A patch of helical surface that mixes aromatic rings with charged side chains poses a chemical problem: a binder must cover the oily parts without stranding polar groups away from water. The target here, a core-binding (CB) domain-containing protein from Sphingobacterium, presents such a patch. All structures and outcomes below are computed predictions, and none was measured.

The target sequence is: MVSSEKIKNDYLKLLQLIEKEAANETTIQAYLNYLNNYKDRFINEDNIQHGQELREFLKGANRFSDEFSFSNQNISQIRTLINSIYESLNNS

The starting binder, an 87-residue minibinder, is: SMSVSELLELFKKKGAPAEEVAELLVAASSTREIIKGMLLIIEIFPDRPEEILDALERVTRERIKDPKDRDRIVEYIGFLKPSLANQ

Co-folded model of the target and the binder:
Amino acid sequence: MVSSEKIKNDYLKLLQLIEKEAANETTIQAYLNYLNNYKDRFINEDNIQHGQELREFLKGANRFSDEFSFSNQNISQIRTLINSIYESLNNS
Amino acid sequence: SMSVSELLELFKKKGAPAEEVAELLVAASSTREIIKGMLLIIEIFPDRPEEILDALERVTRERIKDPKDRDRIVEYIGFLKPSLANQ
């Protein structure tokens, strides 16, 4: 059973990791802003009900994430969080 | 020399047409920089990002001759445009 709260918490953690990375490169700050524009949709109690829209957004966000040189410390968790949120929305 | 971000801000300040903004990005940047620069377009031009992304697609199709690079840029534009239509 996928929960709305897990999706919310994972997205907030993703934002925290990207924020740490944004000091490394100006375009990572733009990526963070792009993710923040959708923040309210992911933290909303109804996020599962809008799963198709959120999955489409995450496909794009995932592809953009490949273009940045995230630190070795955070890159694995960033990829894991994006995938976890996508899988959670796909199975809801 | 000015960064792409600084050049885009200058073009915003002078009211540059969408085609001019797109030409700047394509002329000044590698394919990877164009892709990352799309995210800057949304930030710097929040009032008309779809107009500029449409111009970017047209300029990309006209000026980028390597089909791998062209198709990749167009693919990324395709990821962004639906997210803008819902705002």
């Amino acid at each position: 059973m996928v929960s709305s709260e897990k999706i919310k918490n994972d997205y907030l953690k993703l934002l925290q990791l990207i924020e740490k990375e944004a000091a490394n490169e100006t375009t990572i700050q733009a990526y963070l802003n792009y993710l923040n524009n959708y923040k309210d949709r992911f933290i909303n109690e109804d996020n599962i009900q809008h799963g198709q829209e959120l999955r489409e957004f995450l496909k794009g966000a995932n592809r953009f994430s490949d273009e940045f040189s995230f630190s070795n410390q955070n890159i694995s968790q960033i990829r894991t969080l994006i995938n976890s949120i996508y899988e959670s929305l796909n199975n809801s | 020399s000015m960064s792409v971000s600084e050049l885009l801000e200058l073009f915003k300040k002078k009211g540059a047409p969408a085609e001019e903004v797109a030409e700047l990005l394509v002329a000044a940047s590698s394919t990877r920089e164009i892709i990352k620069g799309m995210l800057l377009i949304i930030e710097i031009f929040p009032d008309r990002p779809e107009e500029i992304l449409d111009a970017l697609e047209r300029v990309t199709r006209e000026r980028i001759k390597d089909p791998k690079d062209r198709d990749r840029i167009v693919e990324y534009i395709g990821f962004l445009k639906p997210s803008l239509a819902n705002q």

Each step alters the working design, meaning the best so far, and is judged against it.

## Step 1: Phe79 to Asp

The binder's Phe79, in helix 5, lies against target Gly60 and Arg63. Would skipping a change to Asp mean missing a better binder?

No, predicted binding declines, so Phe stays. Asp keeps the Gly60 contact and forms a salt bridge with Arg63, but that apparently cannot replace a nonpolar surface against the arginine.

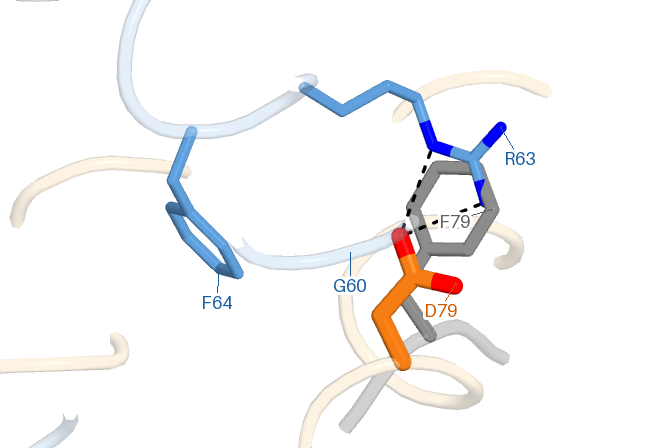
Phe79 to Asp, with the old side chain gray, the new one orange, and target Gly60, Arg63 and Phe64 blue. Each close-up shows one of several predicted models, with close polar atoms joined by dashes; only those that persist from model to model count as bonds in the text.

## Step 2: Ile35 to Tyr

In binder helix 3, Ile35 touches target Phe64 and Glu67. Would a Tyr variant be preferred over the working design?

No, the working design is predicted to bind far better. Tyr touches Glu67 but loses Phe64, and salt bridges from binder Arg32 and Lys36 disappear. The ring probably fits poorly here.

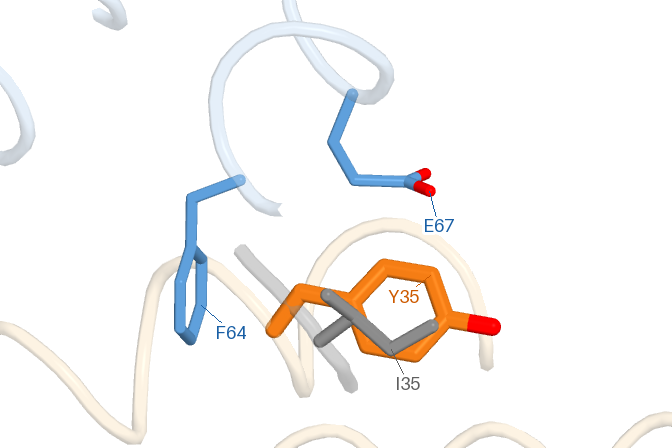
Ile35 to Tyr, beside target Phe64 and Glu67.

## Step 3: Ile35 to Phe

Is binding gained or reduced if the same Ile35, against target Phe64 and Glu67, becomes Phe?

It is sharply reduced in the prediction, and Ile stays. The Phe64 contact is lost again, and binder Arg72 comes close to the like-charged target Arg63. Since both rings fare badly, bulk or shape is a likelier cause than tyrosine's hydroxyl.

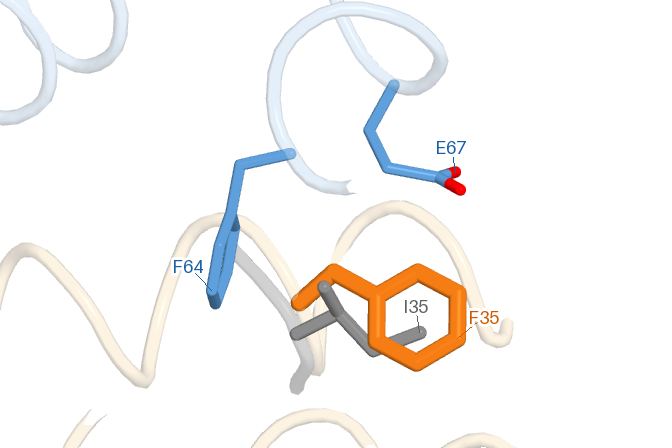
Ile35 to Phe, beside target Phe64 and Glu67.

## Step 4: Ser83 to Tyr

Ser83, in binder helix 5, only grazes target Tyr34, Tyr38 and Phe57. Would passing over Tyr here cost us a better binder?

Yes, predicted binding improves, and Tyr83 is carried forward. It rests against all three aromatic residues and target Asn37, to which it also hydrogen-bonds. The ring likely fills space that serine leaves empty.

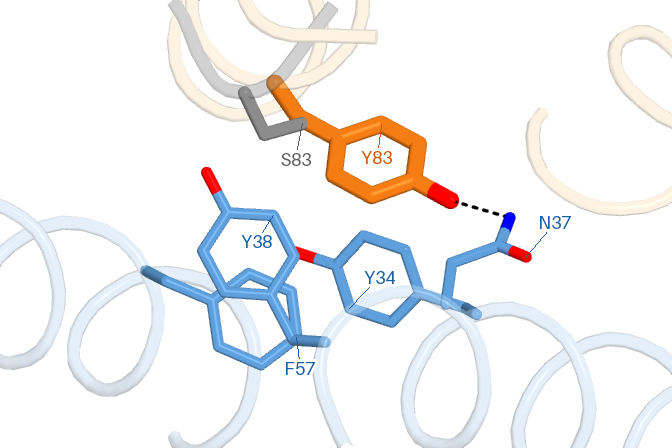
Ser83 to Tyr, among target Tyr34, Asn37, Tyr38 and Phe57.

## Step 5: Glu43 to Asp and Tyr76 to Phe

Binder Glu43, in helix 3, touches target Ala30 and hydrogen-bonds to Asn33. Binder Tyr76, in helix 5, contacts target Arg63, Phe64 and Glu67, hydrogen-bonding to Glu67 and the Arg63 backbone. Would a variant with Asp43 and Phe76 be preferred?

No, the designs are predicted to bind about equally, and neither change is kept. Asp preserves glutamate's contacts, while Phe still touches Arg63 and Phe64 but makes no hydrogen bonds. Tyrosine's bonds may be dispensable, though the paired changes could mask each other.

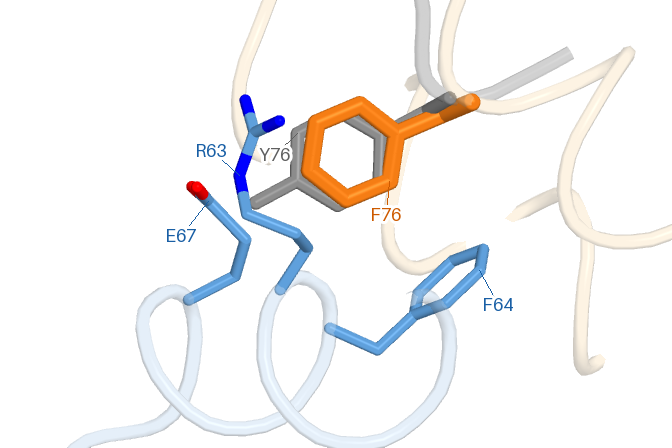
Tyr76 to Phe, with target Arg63, Phe64 and Glu67.

## Step 6: Arg32 to Asn

Arg32, in binder helix 3, lies along target Glu67 and hydrogen-bonds to its backbone and to Ser69. Is binding gained or reduced with Asn?

Neither: modelled binding is about the same, and Arg stays. Asn makes no lasting contact with the target, which suggests that arginine's bonds add little overall.

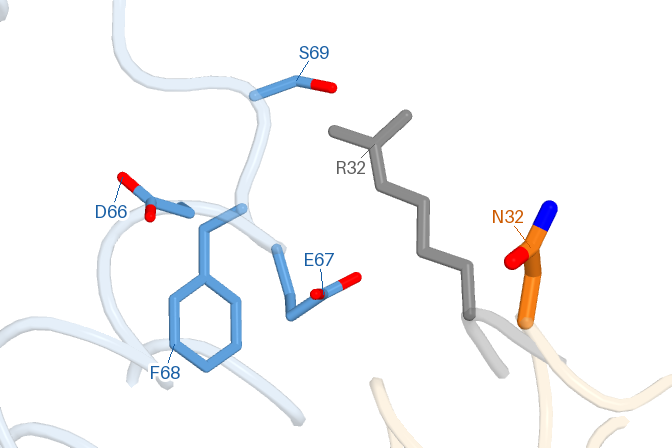
Arg32 to Asn, near target Asp66, Glu67, Phe68 and Ser69.

## Step 7: Lys36 to Ile

Lys36, also in binder helix 3, meets target Thr27, Glu67 and Phe68. Would leaving out a change to Ile mean missing a better binder?

No, it is predicted to bind about the same, so Lys remains. Ile retains only the Phe68 contact, implying that the others matter little.

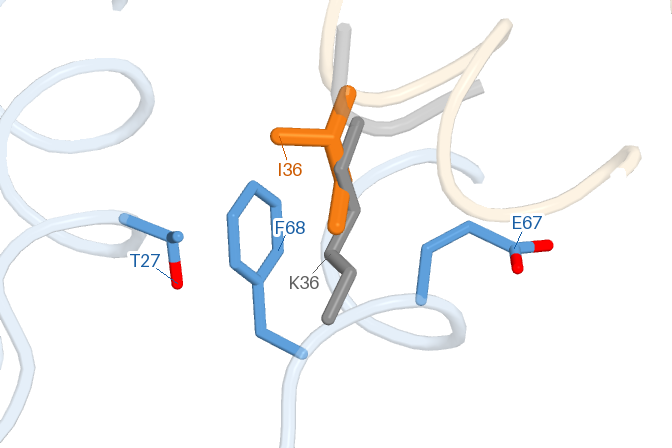
Lys36 to Ile, with target Thr27, Glu67 and Phe68.

## Step 8: Glu75 to Tyr

Glu75, in binder helix 5, forms a salt bridge with target Arg63. Would Tyr be preferred here?

No, the working design has far better predicted binding and is retained. Tyr scarcely reaches Arg63, binder Phe79 loses that residue, and binder Tyr83 loses its contact with target Tyr34 and its hydrogen bond to Asn37. The ring may disturb how the whole helix sits.

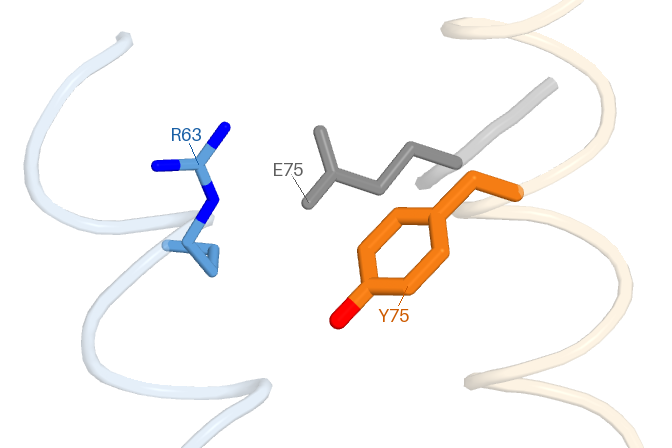
Glu75 to Tyr, near target Arg63.

## Step 9: Ser5 to His

Ser5, in binder helix 1, just brushes target Thr26. Does His strengthen or weaken binding?

Predicted binding is essentially unchanged, and Ser stays. His makes fuller contact with Thr26, but this spot is probably too peripheral to matter much.

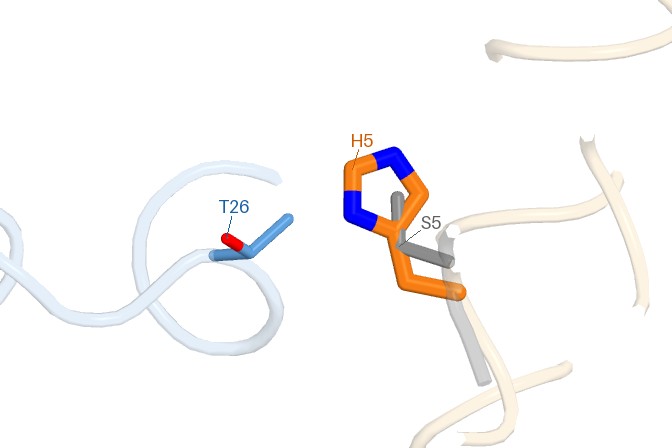
Ser5 to His, beside target Thr26.

## Step 10: Tyr76 to His

Binder Tyr76 still touches target Phe64 and hydrogen-bonds to Glu67 and the Arg63 backbone. Would we miss a better binder by dropping a change to His?

Yes, it is predicted to bind better, and His76 joins the working design. It keeps the backbone bond and the contacts with Arg63 and Phe64 while releasing Glu67. A smaller ring may fit more easily while still offering the hydrogen bond that Phe cannot.

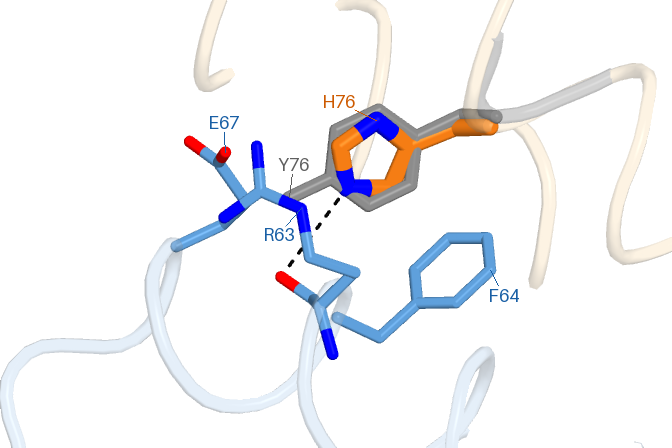
Tyr76 to His, with target Arg63, Phe64 and Glu67.

## Step 11: Phe79 to Leu

Binder Phe79 now covers target Lys59, Gly60 and Arg63. Would a Leu variant engage the target better?

No, neither design has a clear predicted advantage, so Phe stays. Leu loses Lys59 but holds Gly60 and Arg63. Set beside the Asp result, this suggests that nonpolar character matters more than aromaticity.

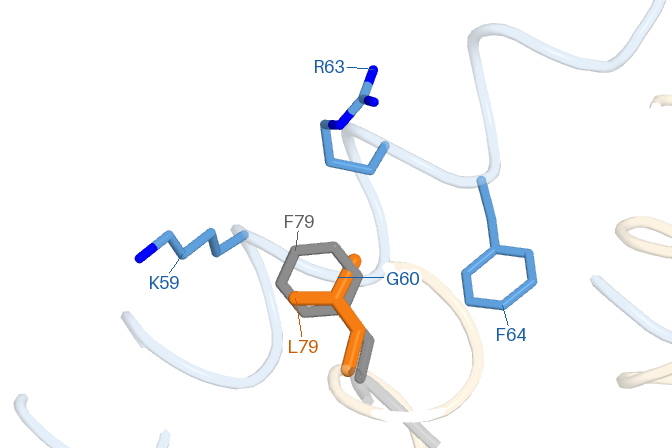
Phe79 to Leu, with target Lys59, Gly60, Arg63 and Phe64.

## Step 12: Lys36 to Thr

Binder Lys36 continues to touch target Thr27, Glu67 and Phe68. Is binding gained or reduced with Thr?

Neither, according to the prediction, and Thr is not adopted. It reaches the same residues, so lysine's length and charge appear unnecessary.

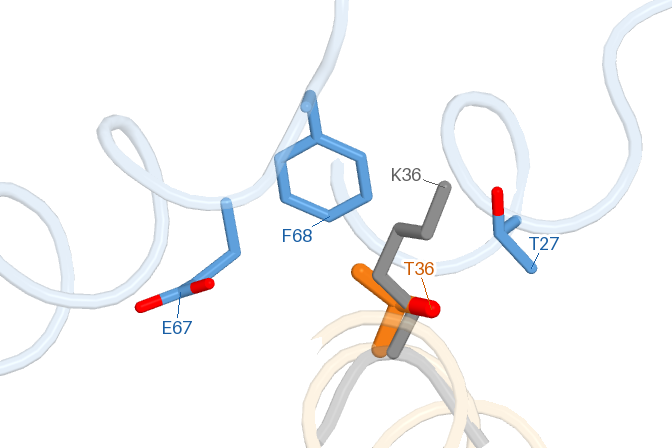
Lys36 to Thr, with target Thr27, Glu67 and Phe68.

## Step 13: Lys36 to Gln and Glu43 to Val

Binder Lys36 meets target Thr27, Glu67 and Phe68, while binder Glu43 touches target Ala30 and hydrogen-bonds to Asn33. Would discarding a variant with Gln36 and Val43 mean missing a better binder?

Yes, modelled binding improves, and both are carried forward. Gln touches Thr27 and Phe68 and hydrogen-bonds to the Glu67 backbone. Val sits against Ala30 and Asn33 without a hydrogen bond, and binder Leu39 regains contact with target Phe68. The new backbone bond or the nonpolar cover for Ala30 could be responsible, but neither change is tested alone.

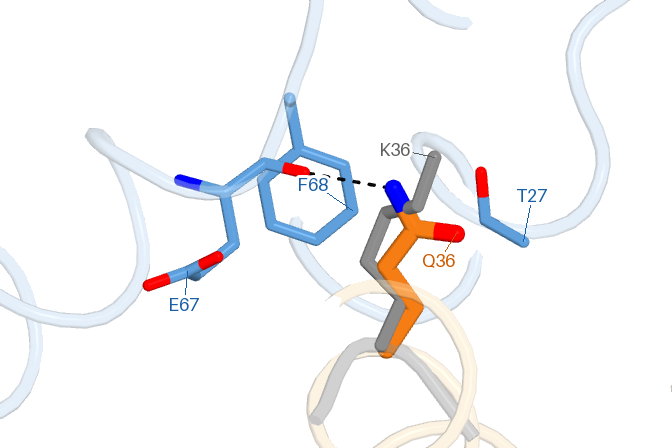
Lys36 to Gln, with target Thr27, Glu67 and Phe68.

## Step 14: Glu75 to Leu

Binder Glu75 still pairs with target Arg63. Would Leu be preferred?

No, predicted binding is about equal, and Glu stays. Leu hardly contacts Arg63, so the salt bridge seems expendable. The earlier penalty for Tyr therefore more likely reflects its ring than the missing charge.

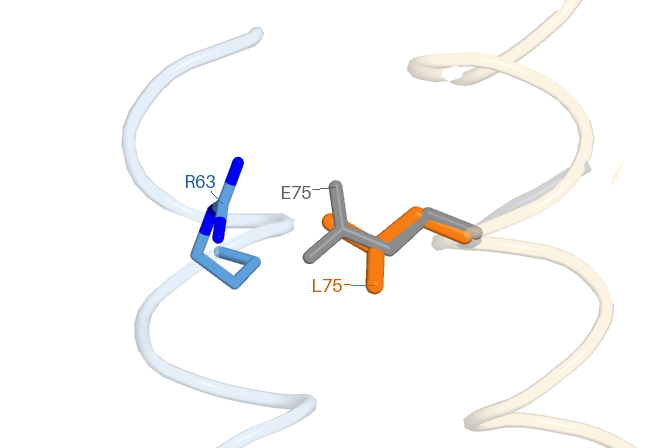
Glu75 to Leu, near target Arg63.

## Step 15: Arg32 to His and Tyr83 to Ser

Binder Arg32 hydrogen-bonds to target Ser69 and the backbone of Glu67 and Phe68. Binder Tyr83 nestles among target Tyr34, Asn37, Tyr38 and Phe57. Is binding gained or reduced with His32 and Ser83?

Predicted binding is reduced, and neither is kept. His only skims Glu67, Ser retains just Tyr38, and binder His76 loses its bond to the target backbone. Steps 4 and 6 point to the lost ring as the likelier cause, though this pair cannot establish that.

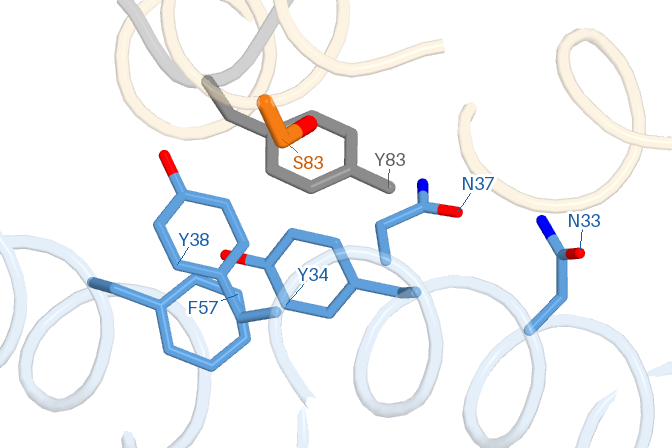
Tyr83 to Ser, among target Tyr34, Asn37, Tyr38 and Phe57.

## Step 16: Arg32 to Ile and Tyr83 to Val

Binder Arg32 again starts against target residues Glu67 through Ser69, and binder Tyr83 in the target's aromatic cluster. Would skipping Ile32 with Val83 cost us a better binder?

No, predicted binding falls steeply, and the working design stands. Ile touches Glu67 without hydrogen bonding, while Val reaches target Tyr38 and Phe57 but misses Tyr34 and Asn37. Lost coverage probably contributes, but the contacts do not explain why the drop exceeds the previous one.

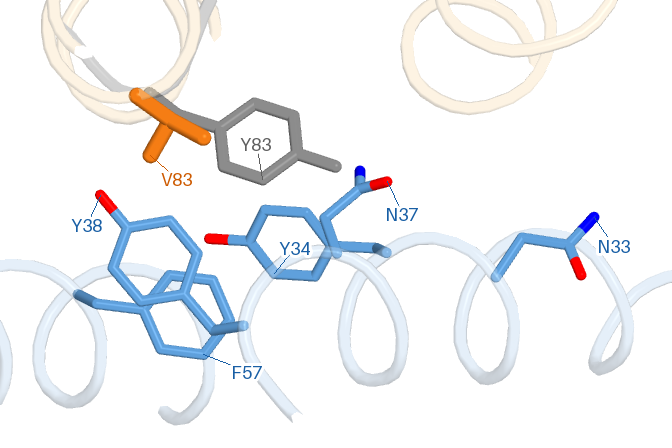
Tyr83 to Val, among target Tyr34, Asn37, Tyr38 and Phe57.

## Step 17: Phe79 to Leu

With Gln36 and Val43 now in the binder, its Phe79 still covers target Lys59, Gly60 and Arg63. Would Leu be preferred in this setting?

No, the two are again expected to bind about equally, and Phe stays. Leu keeps Gly60 and Arg63, which seems sufficient.

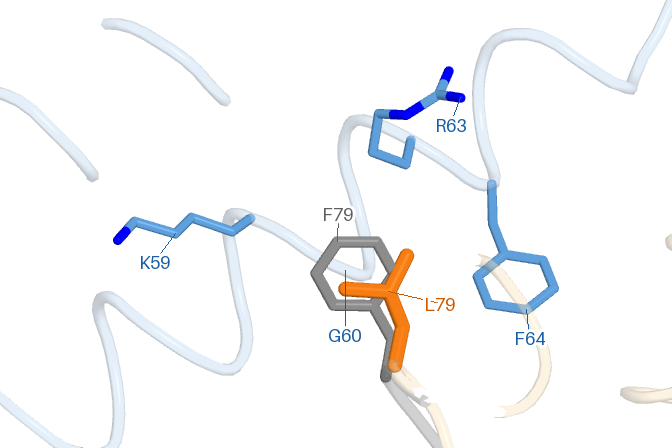
Phe79 to Leu, with target Lys59, Gly60, Arg63 and Phe64.

## What this target asks of a binder

The best design overall comes from step 13 and carries Lys36 to Gln, Glu43 to Val, Tyr76 to His and Ser83 to Tyr. It is predicted to bind far better than the starting design, and its interface is modelled with confidence.

Its sequence is: SMSVSELLELFKKKGAPAEEVAELLVAASSTREIIQGMLLIIVIFPDRPEEILDALERVTRERIKDPKDRDRIVEHIGFLKPYLANQ

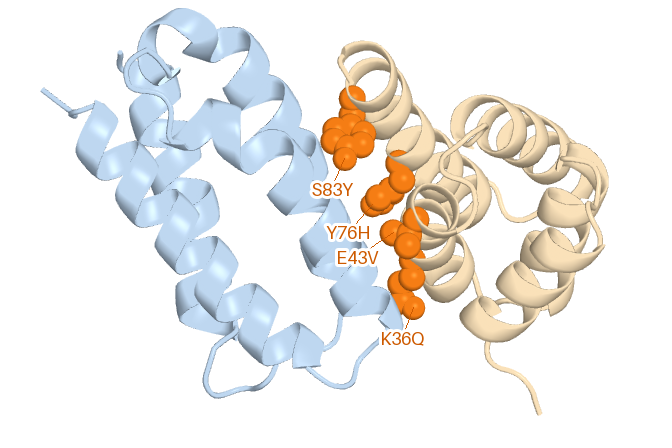
The final complex, with the target pale blue, the binder pale orange, and side chains that differ from the start as orange spheres.

The predictions favor a nonpolar core on binder helices 3 and 5, where Ile35, Met38, Leu39 and Leu80 gather around target Phe64. Beside it, they favor Tyr at binder position 83 to reach the aromatic cluster, His at 76 to bond with the target backbone, and a nonpolar Phe or Leu at 79. The binder's uncharged Gln36 and Val43 are favored as a pair, while its positions 5 and 32 each tolerate the change tried alone.

The changes to avoid in the binder, by these predictions, are aromatic rings at 35, Tyr at 75, Asp at 79 and probably small side chains at 83. Across this site, a close fit appears to count for more than a salt bridge.